# Nanobody substitutions at a helical site on a plant bZIP domain-containing protein

The target is a seed-plant protein annotated as bZIP domain-containing, and the sequence used may be just one domain of it. Its site is a helical surface where acidic side chains surround a hydrophobic patch.

Target sequence: MMFSRLFGRPKEEANPISTLDKLNETLEMLEKKEKVLQKKIQAEVEKARDFTRAKNKKAAIQCLKRKRLYEVQIEQLGNYQLRIHDQMIMLEGAKATTETVAALRTGS

Starting nanobody (VHH): EVQLVESGGGLVQTGDSLRLSCAASGSTSGILIMAWFRQAPGKQRELVARVTRDGDTKYADFAKVRFTISRDTAKQTVYLQMSSLRPEDTAVYYCAVFKGRYRYWGQGTQVTVSS

All structures and outcomes here are computed predictions, with no experimental check. Numbering runs sequentially along each chain rather than by an antibody scheme.

The target's Leu82, His85 and Ile89 form the middle of the site, while its Glu28, Glu31, Asp86 and Glu92 pair with binder arginines. Each candidate is built on and compared with the baseline, meaning the best design so far.

## The salt bridges

The first candidate is Arg50→Glu + Arg101→Lys. In CDR2, Arg50 forms a salt bridge with target Asp86. In CDR3, Arg101 lies against target Leu27 and pairs with Glu28 and Glu31. The combination appears to impair predicted binding severely, and no reliable pose emerges. Placing a glutamate beside Asp86 probably turns attraction into repulsion, though the two substitutions are not separated.

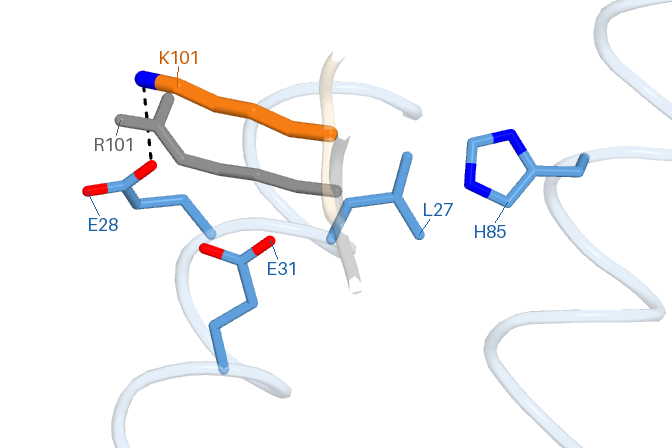
Arg101→Lys, with the old side chain in gray, the new one in orange, and target Leu27, Glu28, Glu31 and His85 in blue. Dashes in these pictures mark polar contacts in a single prediction; the discussion ignores those that don't recur across predictions.

Arg103→Met replaces the CDR3 residue that pairs with target Glu92. The model output is greatly impaired binding, with the nanobody's placement left uncertain. Methionine is long but uncharged, which suggests that the charge pair matters here.

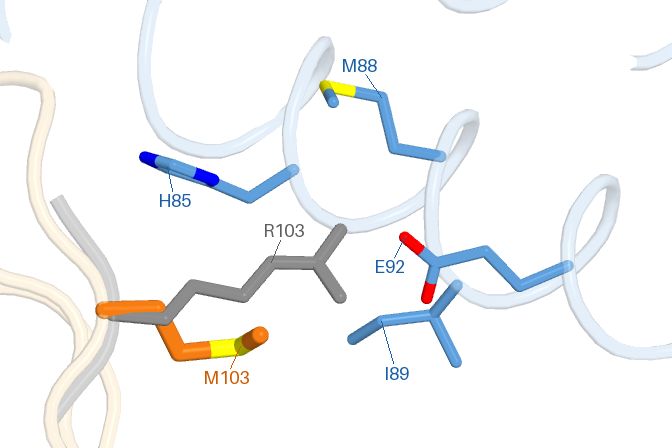
Arg103→Met laid onto the earlier design's pose, near target His85, Met88, Ile89 and Glu92.

## The central patch and its rim

Ile33→Trp changes a CDR1 residue that rests on target Leu82. Relative to the baseline, it sharply lowers predicted affinity. There is no dependable pose to inspect, but the rigid indole may be too bulky to fit against the helix.

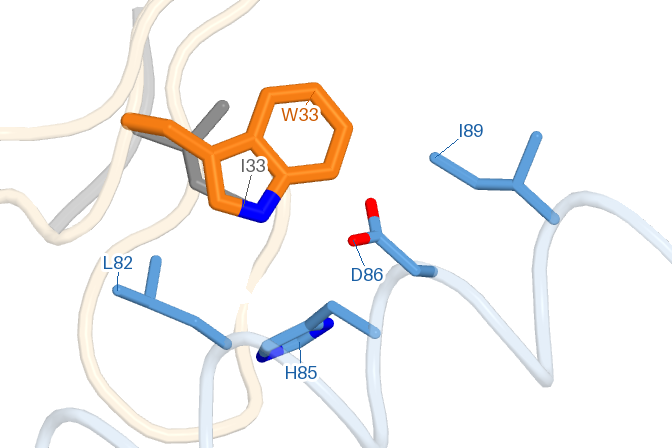
Ile33→Trp beside target Leu82, His85, Asp86 and Ile89.

In Leu32→Tyr + Thr52→Asn, the original CDR1 leucine touches target Gly78 and Gln81, and the CDR2 threonine touches Leu82. Once both are replaced, binding is expected to decrease. Tyr32 hydrogen-bonds to target Gln81 and reaches Leu82 and His85, while Asn52 only grazes Leu82. The nanobody shifts: its Ile33 moves from target Leu82 to His85 and Ile89, its Phe37 meets Glu92, and its Arg53 loses Gly78 and the Glu75 backbone. The larger ring at position 32 may be what displaces it.

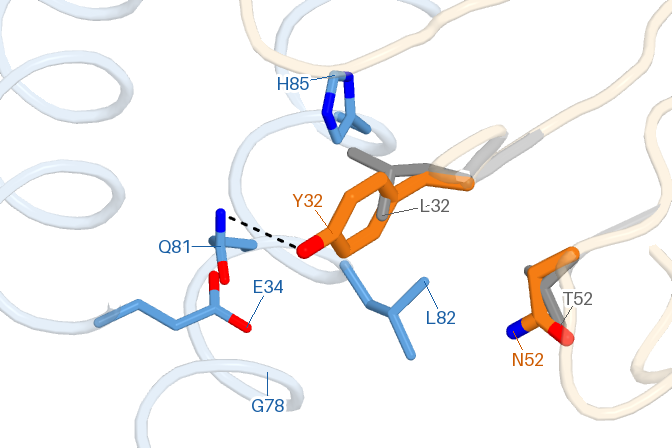
Leu32→Tyr + Thr52→Asn, with the old binder laid onto the new pose, near target Glu34, Gly78, Gln81, Leu82 and His85.

Arg101→Gly removes the side chain that contacts target Leu27, Glu28 and Glu31. If it is introduced, the predicted verdict for binding is essentially no change, so the baseline keeps arginine. Gly101 makes only glancing contacts, and the salt bridges are gone. They may be worth little because, at the rim of a site, water competes well for charged groups.

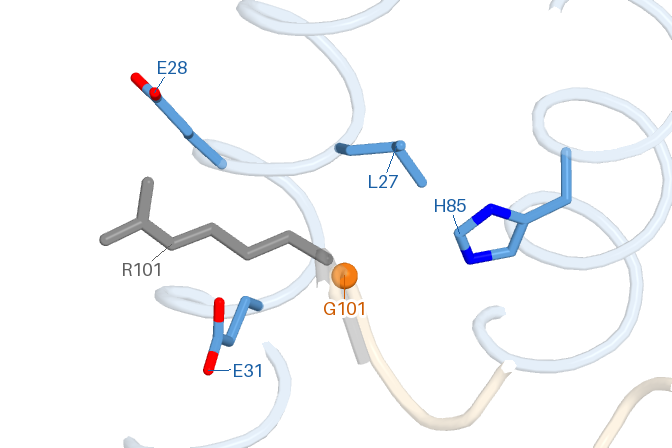
Arg101→Gly with target Leu27, Glu28, Glu31 and His85.

Leu32→Phe alters only the leucine that sits on target Gly78 and Gln81. This form of the binder is modelled to grip the target less tightly. Phe32 lies against target Gln81, Leu82 and His85, and the pose shifts again. Binder Ile33 trades Leu82 for His85, and Arg50 gains target Ile89. Binder Arg53 picks up a salt bridge to Glu34 but loses Gly78 and the Glu75 backbone. The resemblance to the tyrosine candidate suggests that a ring here pushes the loops out of place.

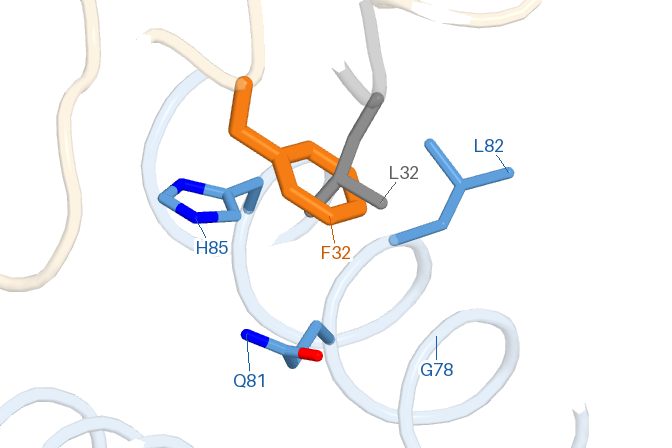
Leu32→Phe near target Gly78, Gln81, Leu82 and His85.

Arg53→Ser + Phe98→Leu spans two loops. Arg53 in CDR2 touches target Gly78 and hydrogen-bonds to Asn79 and the Glu75 backbone, while Phe98 in CDR3 covers target His85 and Ile89. The pair appears to weaken computed binding greatly, leaving no trustworthy pose. The shorter side chains may fail to reach their partners, and either could be responsible.

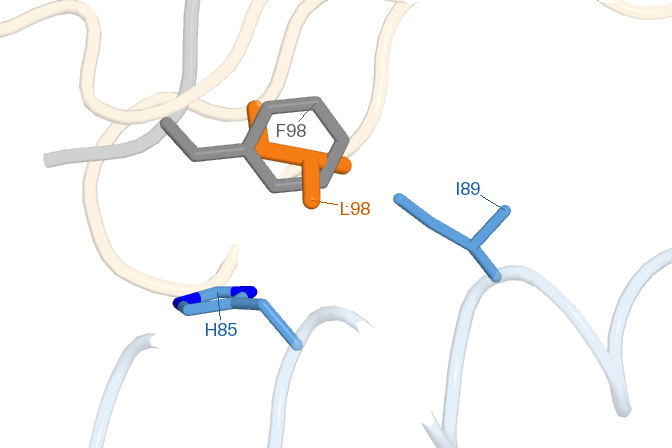
Phe98→Leu beside target His85 and Ile89.

Leu32→Ile + Arg101→Ile replaces the leucine on target Gly78 and Gln81 and the arginine on target Leu27, Glu28 and Glu31. The model returns much poorer binding and cannot settle on a pose. Since glycine is tolerated at 101, suspicion falls on isoleucine's branching near the backbone at 32, although a hydrophobic residue beside the target's glutamates could also be costly.

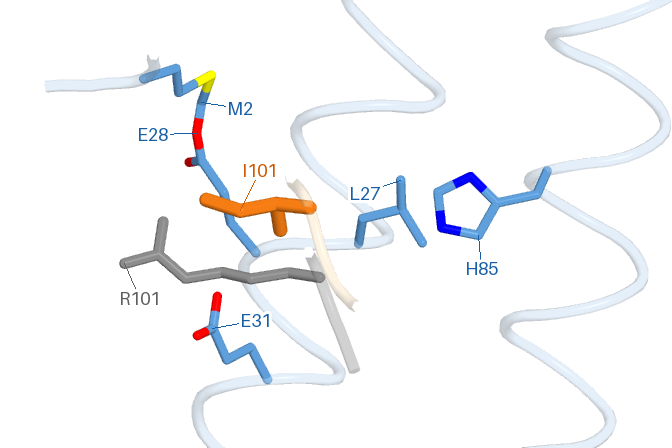
Arg101→Ile among target Met2, Leu27, Glu28, Glu31 and His85.

Ser29→Phe + Ile33→Met lies within CDR1, where Ser29 has no consistent target contact and Ile33 touches target Leu82. Against the baseline, the pair raises predicted affinity, and both substitutions are carried forward. Met33 now rests on target His85, while Phe29 still has no regular partner. A flexible, unbranched methionine plausibly fits the helix better, but an indirect contribution from Phe29 cannot be excluded.

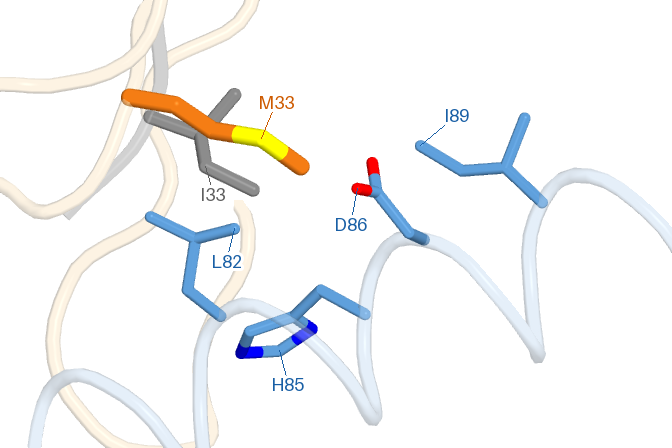
Ile33→Met with target Leu82, His85, Asp86 and Ile89.

Next comes Leu32→Asn + Arg101→Lys. In the new baseline, Leu32 touches target Gly78, Gln81 and Leu82, and Arg101 still pairs with target Glu28 and Glu31. With this candidate, binding is expected to fall steeply. Asn32 hydrogen-bonds to Gln81 and touches Leu82 but leaves Gly78, while Lys101 keeps a salt bridge only to Glu31. Given the earlier tolerance of glycine at 101, lost hydrophobic packing at 32 is the likelier cause.

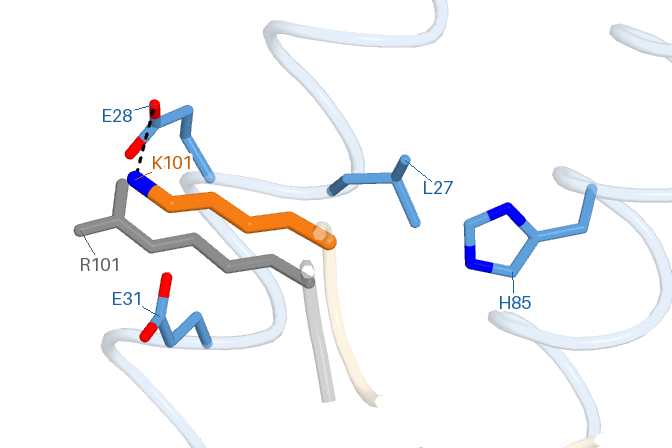
Arg101→Lys near target Leu27, Glu28, Glu31 and His85.

Leu32→Tyr + Arg50→Asn changes the same leucine, on target Gly78, Gln81 and Leu82, along with the arginine paired with target Asp86. If both are introduced, the computed verdict is a large impairment. No pose is convincing. A ring at 32 and a missing salt bridge may compound each other.

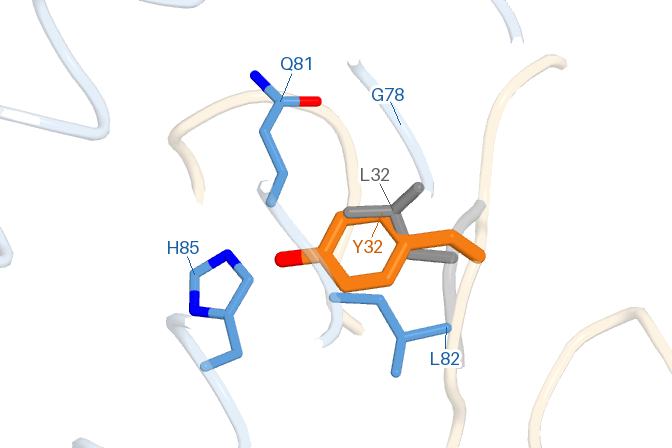
Leu32→Tyr laid onto the earlier design's pose, beside target Gly78, Gln81, Leu82 and His85.

## The loops around target His85 and Leu82

Gly100→Asn + Arg101→Asn alters neighbours in CDR3. The Gly100 backbone hydrogen-bonds to target His85, and Arg101 contacts target Leu27, Glu28 and Glu31. This form is predicted to hold the target less tightly. Asn100 keeps the backbone bond, while Asn101 touches Leu27 and hydrogen-bonds to Glu31. The lost salt bridges seemed dispensable earlier, so the cost may come from accommodating asparagine at 100 without a new partner.

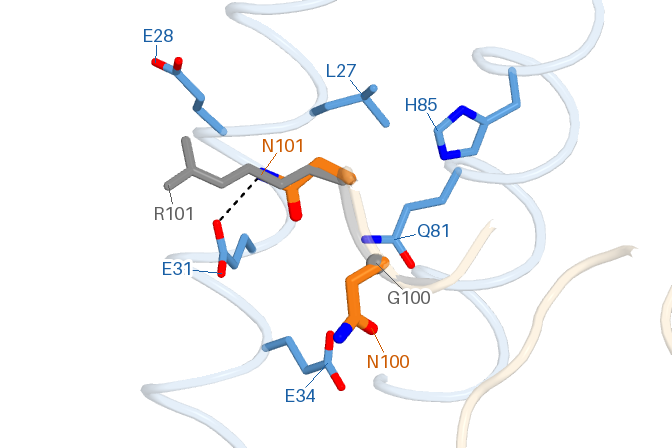
Gly100→Asn + Arg101→Asn with target Leu27, Glu28, Glu31, Glu34, Gln81 and His85.

Met33→Phe replaces the CDR1 methionine lying on target His85. It appears to impair modelled binding. Phe33 spreads across target Leu82, His85 and Ile89, but binder Arg53 loses its contact with Gly78 and its hydrogen bond to Asn79. The ring seems to gain local packing at the expense of CDR2.

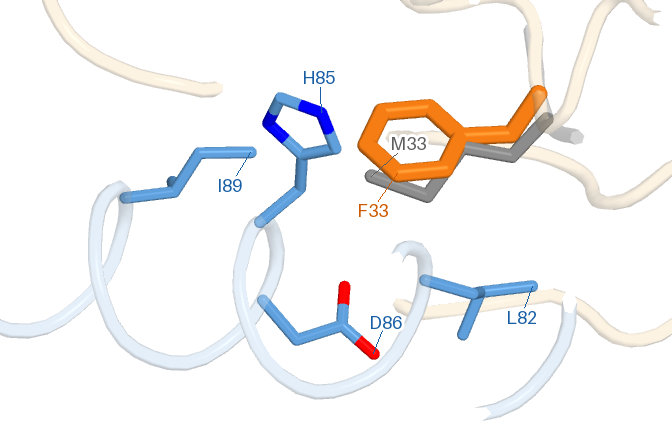
Met33→Phe beside target Leu82, His85, Asp86 and Ile89.

Thr52→Ser takes a methyl group from the CDR2 residue touching target Leu82. The model reports roughly unaltered binding, and threonine stays. Ser52 still meets Leu82, so the methyl probably adds little.

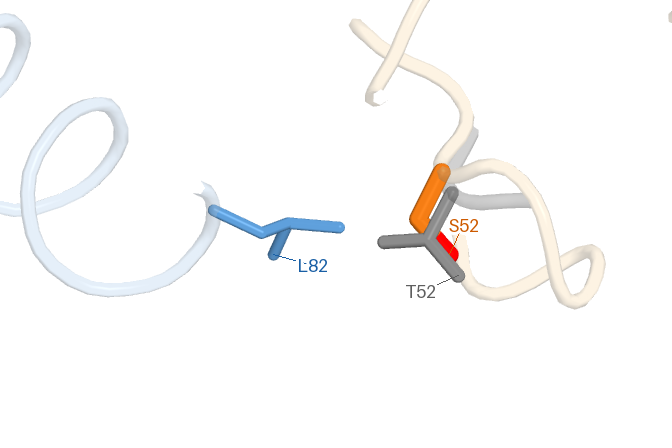
Thr52→Ser next to target Leu82.

Met33→His puts a polar ring where methionine meets target His85. Compared with the baseline, it lowers predicted affinity by a wide margin. His33 hydrogen-bonds to target Asp86 and the Leu82 backbone and also touches His85 and Ile89, while binder Arg53 loses its bond to Asn79. The new bonds may not repay the cost of burying a polar ring and disturbing CDR2.

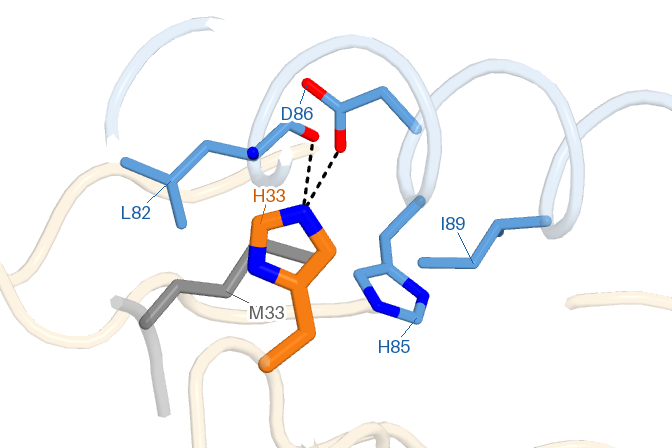
Met33→His among target Leu82, His85, Asp86 and Ile89.

Tyr102→Phe removes the hydroxyl from a CDR3 residue that only brushes target His85. Once it is made, binding is expected to stay about level, and the baseline is unchanged. Phe102 has only faint contact with target Glu31 and His85, suggesting that the hydroxyl does little in this baseline.

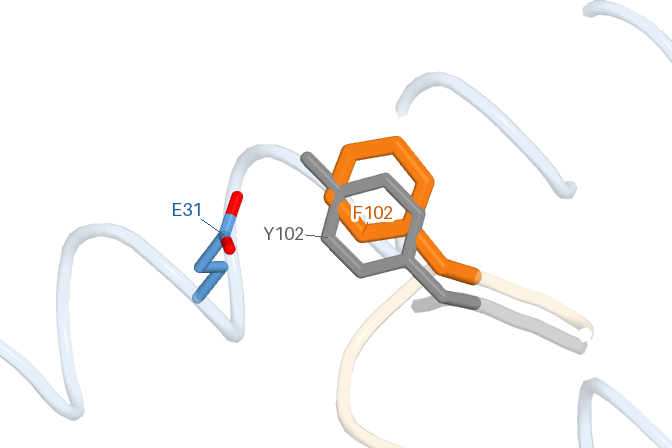
Tyr102→Phe near target Glu31.

Gly100→Ser adds a small side chain where the CDR3 backbone bonds to target His85. If it is introduced, the predicted verdict is improvement, and it joins the baseline. Ser100 keeps the backbone bond and adds hydrogen bonds to target Glu34 and Gln81. Binder Tyr102 now also leans on target Glu31 and hydrogen-bonds to it. Serine is probably small enough to fit while reaching polar groups that glycine cannot.

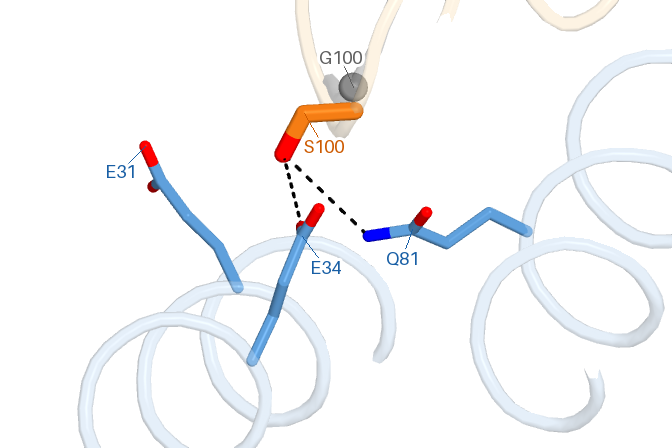
Gly100→Ser with target Glu31, Glu34 and Gln81.

## The whole interface

The best design overall carries Ser29→Phe + Ile33→Met + Gly100→Ser. It is predicted to bind far better than the starting nanobody, and its interface is modelled with confidence.

Final sequence: EVQLVESGGGLVQTGDSLRLSCAASGSTFGILMMAWFRQAPGKQRELVARVTRDGDTKYADFAKVRFTISRDTAKQTVYLQMSSLRPEDTAVYYCAVFKSRYRYWGQGTQVTVSS

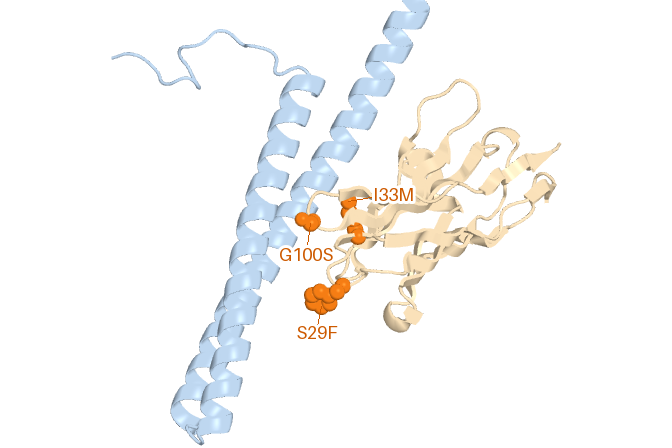
The final complex, with the target in pale blue, the binder in pale orange, and side chains that differ from the start as orange spheres.

At the centre of the site, the predictions favor hydrophobic side chains of the appropriate shape: Leu32 on target Gly78, Gln81 and Leu82, flexible Met33 on target His85, and Phe98 on target His85 and Ile89. The binder's framework residues Phe37 and Leu47 also cover Ile89, but are untested.

Around that centre, they favor Arg103 facing target Glu92 and a small hydrogen-bonding serine at binder position 100. Arg50 facing target Asp86 and Arg53 by target Glu75 and Asn79 also look worth keeping, although, like Phe98, they are only changed alongside another residue. Binder position 52 accepts serine, and 101 accepts glycine despite the lost salt bridges.

The predictions argue against rings at binder positions 32 and 33, against replacing Leu32 with isoleucine or asparagine (each tried only in a pair), and against removing the charges that face target Asp86 and Glu92. They also disfavor extra local contacts that come with pulling the binder's Arg53 away from its partners.